Substitutions in a minibinder against ribosomal protein uL5

The binder covered a patch of strands and loops on bacterial uL5, a protein of the large ribosomal subunit. This surface combined exposed strand backbone and hydrophobic side chains with several lysines and arginines.

Target sequence: MDKTRFGKFYEKDVVPALMQELEVKNRHAVPAFSKVVLNVGLKPGIKDAKYIEAAEKTLTLISGQKPVKTLARKSISNFKIRQGMVVGIMVTMRGRRMYDFLDKLINVTLPRIRDFRGLPTESVDERGNLSIGFREFIAFPEIQPEDTDVMHGLEVAVVTTADTREAGIALLKAAGFPFREPKKAKK

Starting minibinder, 63 residues: SREELREKLFSMFYEEMSEIYIGYPEDQIEKWFNQFLEKFGMTSDEEIFYDRLEEFVHELNAQ

Structure prediction before any mutation:
């Protein structure tokens, strides 16, 4: 049994709140977190070893896991992985590691972002998945100033079992993700 | 049933592998799935499955 603080919080506080809000009787129908994916995209056509190494270091520090290179097929007749083009570096967190990351993201990383006013609801897609882009990954406590010599983007995807945007937002809000208010409609 | 489990595992395997190996044909991913099953066998425990999948991907990338 996973004994993470956030996992317990989800089961004890988030699930009951969602059952009431979404009027769901079956606990198995309650939206849940499936996985978290960290990704760093590489520019097409340029392979800078230092950029790749920096991205691998960043993802390892943040996730505690060894990331993998993502490969795009270069030709129709590819027969070996090594003939593919490296297009990114990625790590997927599930279970305990996912819950520990979510706890840190919500309670440490997001509050440390300069001038953070909450996530826009547009960051949640139609299936209830959240995507966040970071320019300042020093917001993550694992990152030291000297680790930012090579600047790269960082994307965080929080994948959920929600099947609508509304259910996804409900889950994320109940878990403590800070959302900004939508712009008022003029009419 | 074992056939239903195999189909579920292939679906899970395909989803993960297609995020890492982009644009690779399904028959290549199925070949990798068969190799994966030959090495690790089937399991209904998703946590064990994804741990094995992580190991398998690192082995493929080391080739």
């Amino acid at each position: 049994m996973d004994k993470t603080r956030f996992g317990k919080f989800y089961e004890k506080d988030v699930v009951p709140a969602l059952m009431q809000e979404l009027e769901v009787k079956n606990r198995h129908a309650v939206p849940a977190f499936s996985k978290v994916v960290l990704n760093v995209g590489l520019k097409p056509g340029i392979k800078d070893a230092k950029y790749i190494e920096a991205a691998e270091k960043t993802l390892t520090l943040i996730s505690g896991q060894k990331p993998v290179k993502t490969l795009a097929r270069k030709s129709i007749s590819n027969f070996k992985i090594r003939q593919g083009m490296v297009v990114g570096i990625m790590v997927t967190m599930r279970g305990r590691r996912m819950y520990d990351f979510l706890d840190k993201l919500i309670n440490v990383t997001l509050p440390r972002i300069r001038d953070f006013r909450g996530l826009p609801t547009e960051s949640v897609d139609e299936r209830g998945n959240l995507s966040i882009g970071f320019r300042e990954f020093i917001a993550f406590p694992e990152i030291q100033p000297e680790d930012t010599d090579v600047m790269h983007g960082l994307e965080v995807a929080v994948v959920t079992t929600a099947d609508t945007r509304e259910a996804g937002i409900a889950l994320l809000k109940a878990a403590g993700f800070p959302f900004r208010e939508p712009k008022k409609a003029k009419k | 049933s074992r056939e239903e489990l195999r189909e579920k595992l292939f679906s899970m395997f395909y989803e993960e592998m297609s995020e890492i190996y982009i644009g690779y044909p399904e028959d290549q991913i199925e070949k990798w799935f068969n190799q994966f099953l030959e090495k690790f066998g089937m399991t209904s425990d998703e946590e064990i499955f994804y741990d094995r999948l992580e190991e398998f991907v690192h082995e493929l990338n080391a080739q």

All structures and binding outcomes here were predictions, with no experimental measurements behind them. Each candidate was made from the running best, initially the starting design. Residues of uL5 are labelled as the target's, and all others belong to the binder.

The first candidate carried G23W, at a loop glycine that only grazed target R73. The modeled complex suggested that binding was essentially unchanged. The tryptophan lay against target A72, apparently to little benefit, and was not kept.

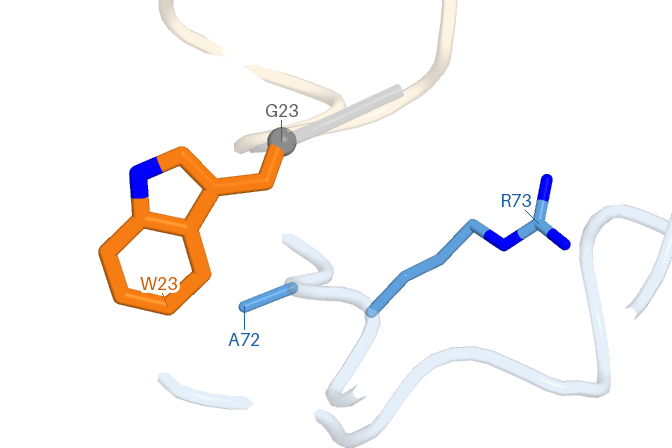
G23W is shown near target A72 and R73, with the old side chain gray, the new one orange and target residues blue. The close-ups each come from a single predicted structure, whose polar contacts are dashed; only those that persist from model to model count as bonds in the text.

Next came I20L, I22W, P25N and L60K. I20 rested on target V68 and I22 on target A72, and between them they made backbone hydrogen bonds to target L71 and R73. P25 leaned on target R73, while L60 had no lasting contact. Predicted binding was far weaker than that of the running best. No reliable bound arrangement emerged. Reshaping the segment that paired with the target's backbone may have been responsible, but no single substitution could be blamed.

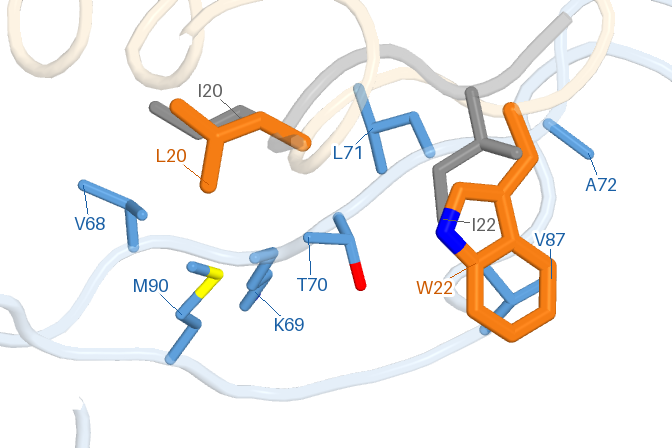
I22W and I20L are shown with target V68 through A72, V87 and M90.

W32F, S44D, E46R and N61L were tried together. Of the old residues, only N61 in the third helix approached uL5, brushing target V68, K69 and L71. With these substitutions, the modeled binder appeared to bind far less tightly. It could not be placed with confidence. The old contacts did not explain this, though a disturbance of the binder's own fold was possible.

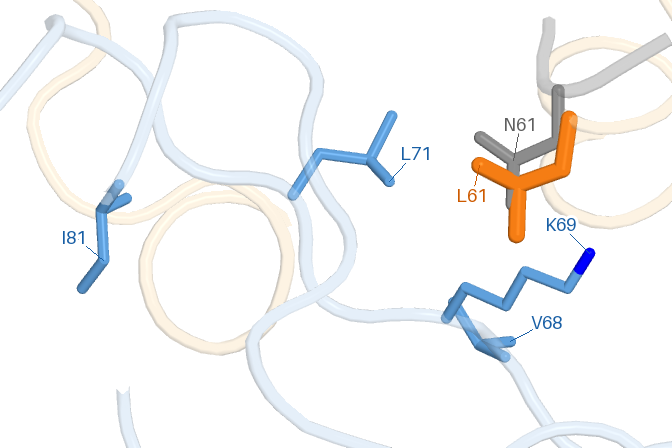
N61L is shown with target V68, K69, L71 and I81.

I22E alone replaced the loop isoleucine that lay on target A72 and bonded to the backbone of target L71 and R73. The model suggested that this loosened binding. Glutamate kept the same contacts, so the cost probably came from putting a charge where a hydrophobic side chain had been partly sheltered.

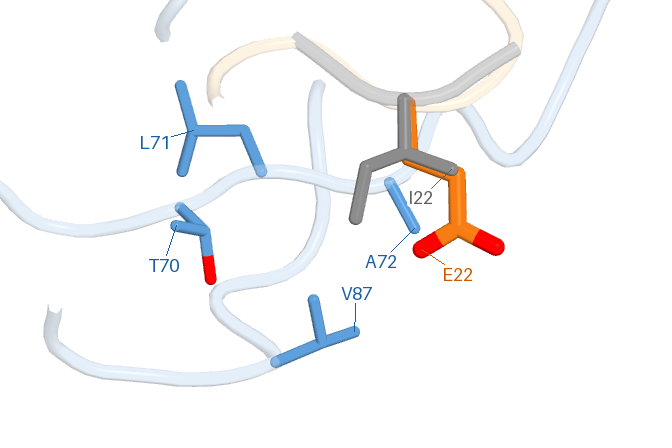
I22E is shown with target T70, L71, A72 and V87.

Y21F removed the hydroxyl from a loop tyrosine resting against target L71. Binding was predicted to be stronger, and this candidate became the running best. Phenylalanine rested on the same leucine. A less polar ring may have suited that neighbor, although the contacts showed no clear cause.

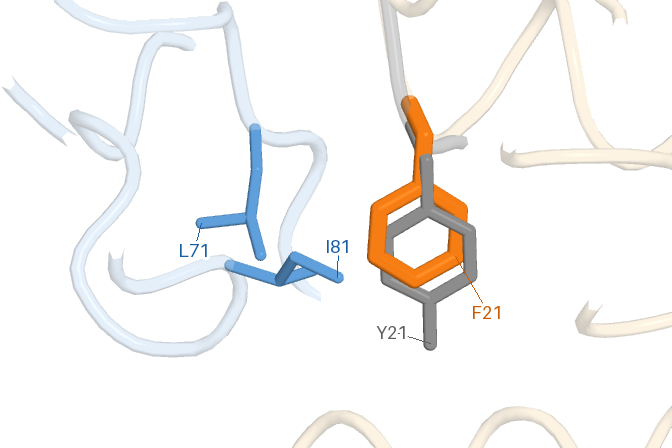
Y21F is shown beside target L71 and I81.

The next candidate combined F21Q, I22T, Y50F and E54H. F21 and I22 sat against target L71 and A72, Y50 lay against target R94, and E54 skimmed target Q65 and K66. In the prediction, the binder appeared to hold on far less tightly. It had no dependable pose. Making adjacent hydrophobic loop residues polar was a plausible cause, but the helix substitutions could also have contributed.

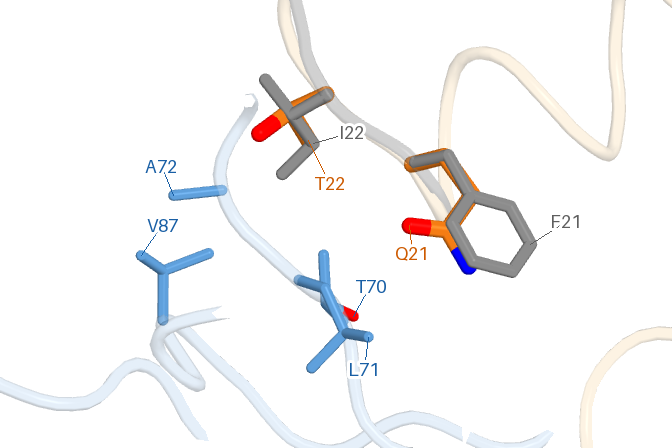
I22T and F21Q are shown with target T70, L71, A72 and V87.

E16K reversed the charge of a first-helix glutamate that formed salt bridges with target K35 and R94. Modeling suggested that this greatly loosened binding. No convincing complex formed, most likely because lysine both removed the salt bridges and brought a positive charge up to a positive patch.

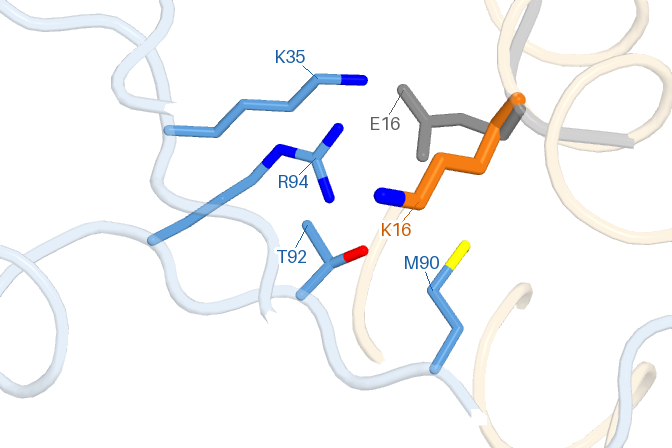
E16K, laid onto the earlier design's pose, is shown with target K35, M90, T92 and R94.

P25R and H58D changed the loop proline against target R73 and the third-helix histidine against target K66. Computed binding was far weaker than that of the running best. The binder's position was left uncertain. Arginine might have repelled target R73 or relaxed the loop, and aspartate might have lost the histidine's packing, but the pair could not separate these effects.

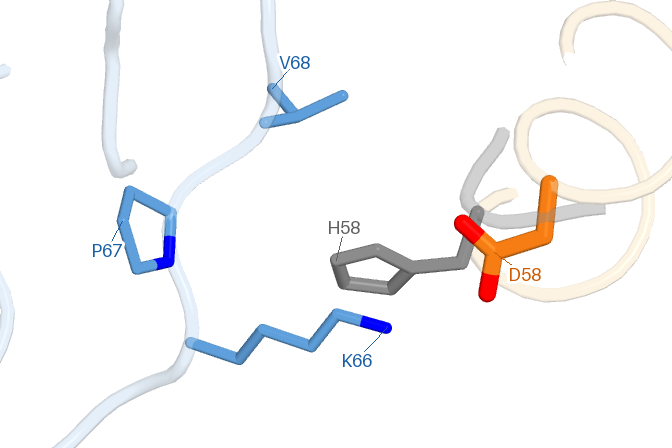
H58D is shown with target K66, P67 and V68.

Y50Q replaced the third-helix tyrosine that lay against target R94. With glutamine there, the binder was predicted to bind much less tightly. There was no trustworthy pose to inspect. An aromatic ring offers arginine a broad, flat face, and losing it probably mattered, whether for that contact or for the binder's own packing.

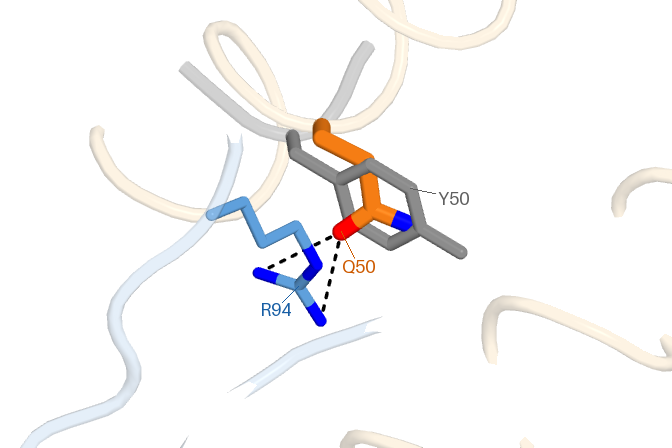
Y50Q is shown beside target R94.

I22F put an aromatic ring at the loop position over target A72. The modeled complex suggested no real change in binding, so isoleucine stayed. Phenylalanine preserved the backbone bonds and the contact with target A72, and also reached target V87. Taken with I22E, this implied that hydrophobic character mattered more here than extra reach.

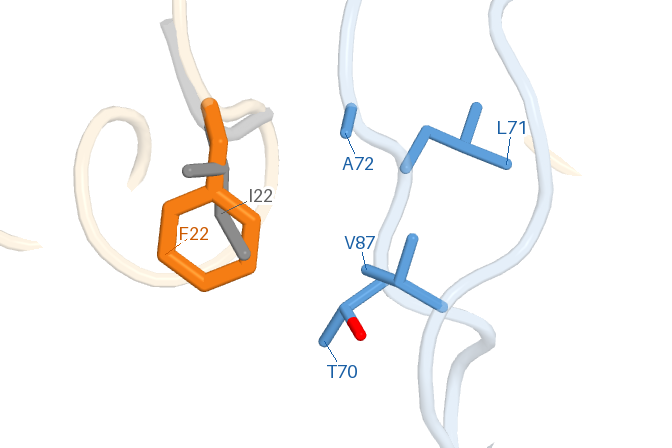
I22F is shown with target T70, L71, A72 and V87.

E19D and V57T altered a first-helix glutamate paired with target K35 and a third-helix valine touching target V68. Predicted binding was weaker than that of the running best. The shorter D19 lost the salt bridge and only skimmed target K35, T70 and M90, while T57 still touched target V68. Either the lost reach or a hydroxyl beside a hydrophobic residue could have accounted for the decline.

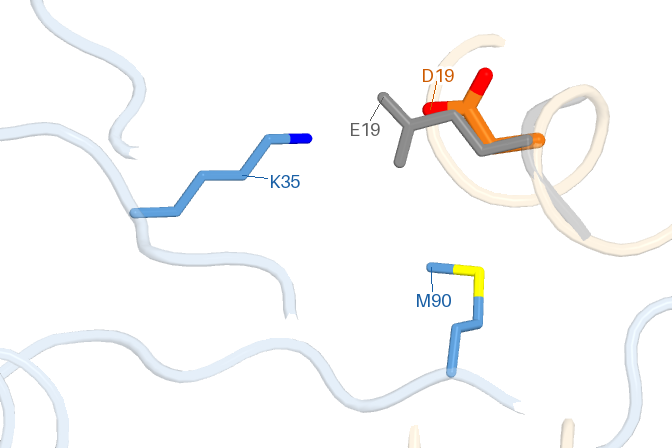
E19D is shown with target K35 and M90.

M17A, Q28E, Y50F and N61Q followed. M17 and Q28 had no persistent contacts, Y50 lay on target R94, and in the running best N61 hydrogen-bonded to the backbone of target K69. The modeled binder appeared to bind about as tightly, and the set was not kept. E28 formed a salt bridge with target R73, F50 stayed on target R94, and Q61 kept the hydrogen bond while also leaning on target K69. However, I20 lost a contact with target M90, so gains and losses may have cancelled. The hydroxyl at position 50 seemed dispensable in this combination.

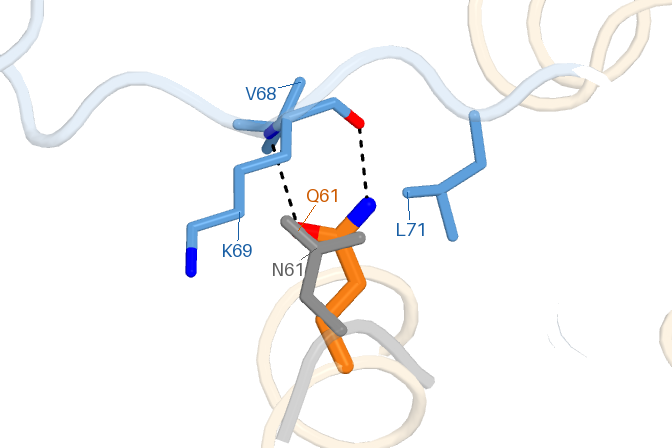
N61Q is shown with target V68, K69 and L71.

Another candidate paired E16D with N61Q, shortening the acid that bridged to target K35 and R94 and lengthening the amide bonded to target K69. The modeled complex suggested tighter binding, and this became the running best. D16 kept the salt bridges, and Q61 again added packing to its hydrogen bond. Elsewhere, E15 gained a salt bridge with target K35, and I22 met target T70. The shorter acid may have let the first helix settle more favorably, but neither substitution was tested alone.

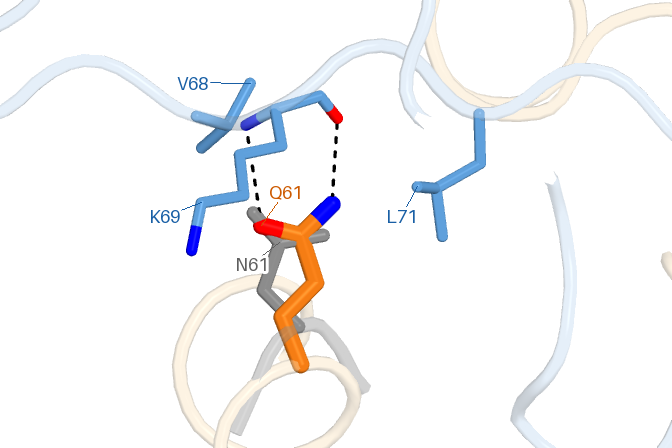
N61Q is shown near target V68, K69 and L71.

E7K and K8R changed first-helix residues that made no sustained contact with uL5. Predicted binding was on par with that of the running best, which was retained. The new side chains also stayed clear of the target, probably explaining why a charge reversal was tolerated here.

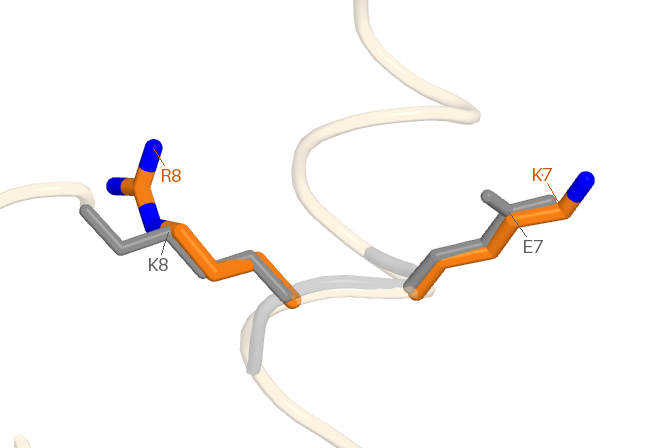
E7K and K8R are shown, with no target residue close enough to draw.

S1G, F21Y, K31V and E54L came as a set. S1 and K31 had no regular target partners, F21 rested on target L71, and E54 grazed target Q65 and K66. In the model, the binder appeared to bind more tightly, and it became the running best. G1 and V31 stayed off the interface, Y21 still met target L71, and L54 lightly brushed target Q65, K66 and V68. Y24 and H58 gained hydrogen bonds to the backbone of target G84 and P67, respectively, while I20 lost target M90 and I22 lost target T70. A small shift in seating may have helped, but no substitution could take the credit. Since tyrosine returned, any advantage of F21 was evidently outweighed or dependent on context.

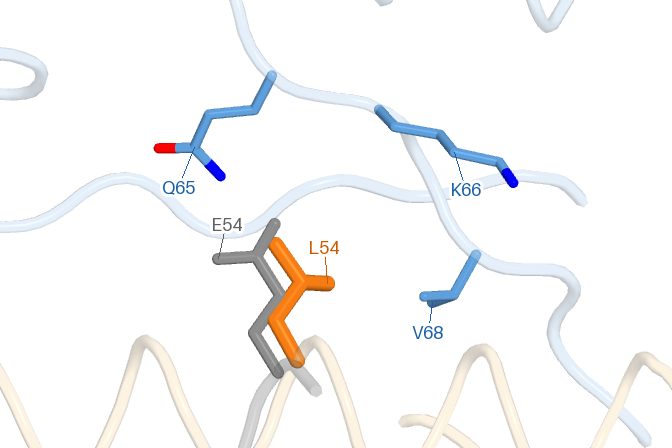
E54L is shown with target Q65, K66 and V68.

E15Q and D16Y removed the charges from neighboring acids, each of which by then bridged to target K35 and R94. The modeled complex suggested that this loosened binding. Q15 no longer held any target residue and Y16 only grazed target R94. I20 regained target M90, which apparently could not make up for the lost salt bridges.

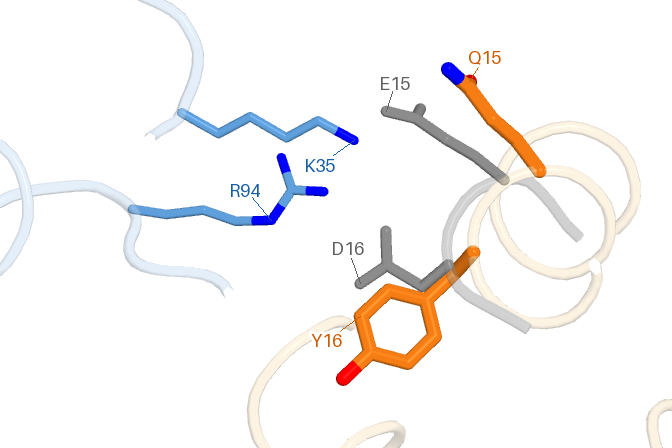
D16Y and E15Q are shown with target K35 and R94.

The overall best was therefore the candidate made with S1G, F21Y, K31V and E54L. It differed from the start by S1G, E16D, K31V, E54L and N61Q, and its predicted binding was far stronger than the starting design's, with a confidently modeled interface.

Final sequence: GREELREKLFSMFYEDMSEIYIGYPEDQIEVWFNQFLEKFGMTSDEEIFYDRLLEFVHELQAQ

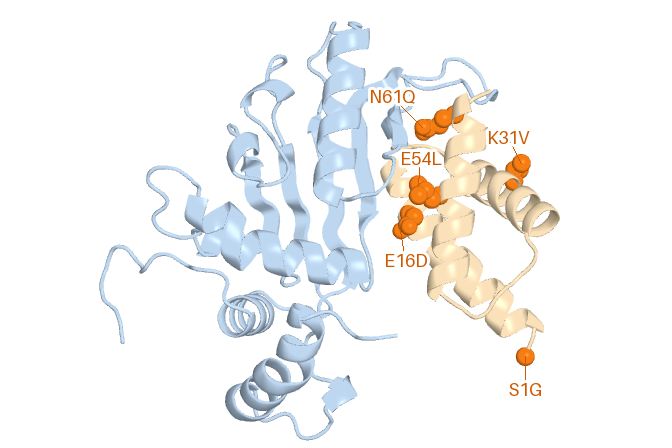
The whole final complex is shown with the target pale blue, the binder pale orange and the side chains that differ from the start as orange spheres.

The predictions favored an acidic face on the first helix, with E15 and D16 engaging target K35 and R94 and a full-length glutamate at position 19 reaching target K35. They also favored hydrophobic or aromatic side chains at positions 20 to 22, covering target V68, L71 and A72 while the backbone paired with target L71 and R73. Position 21 accommodated tyrosine or phenylalanine, and position 22 isoleucine or phenylalanine. Y24 and P25 continued the interface over target R73. On the third helix, the models preferred an aromatic ring at position 50 against target R94, and the best design placed V57, H58 and Q61 along target K66 to K69, though those positions were never varied alone.

The clearest things to avoid, by these predictions, were a positive charge at position 16, neutralizing positions 15 and 16 together, an acid at position 22 and loss of the ring at position 50. An added contact was not enough to improve predicted binding, as G23W and I22F showed.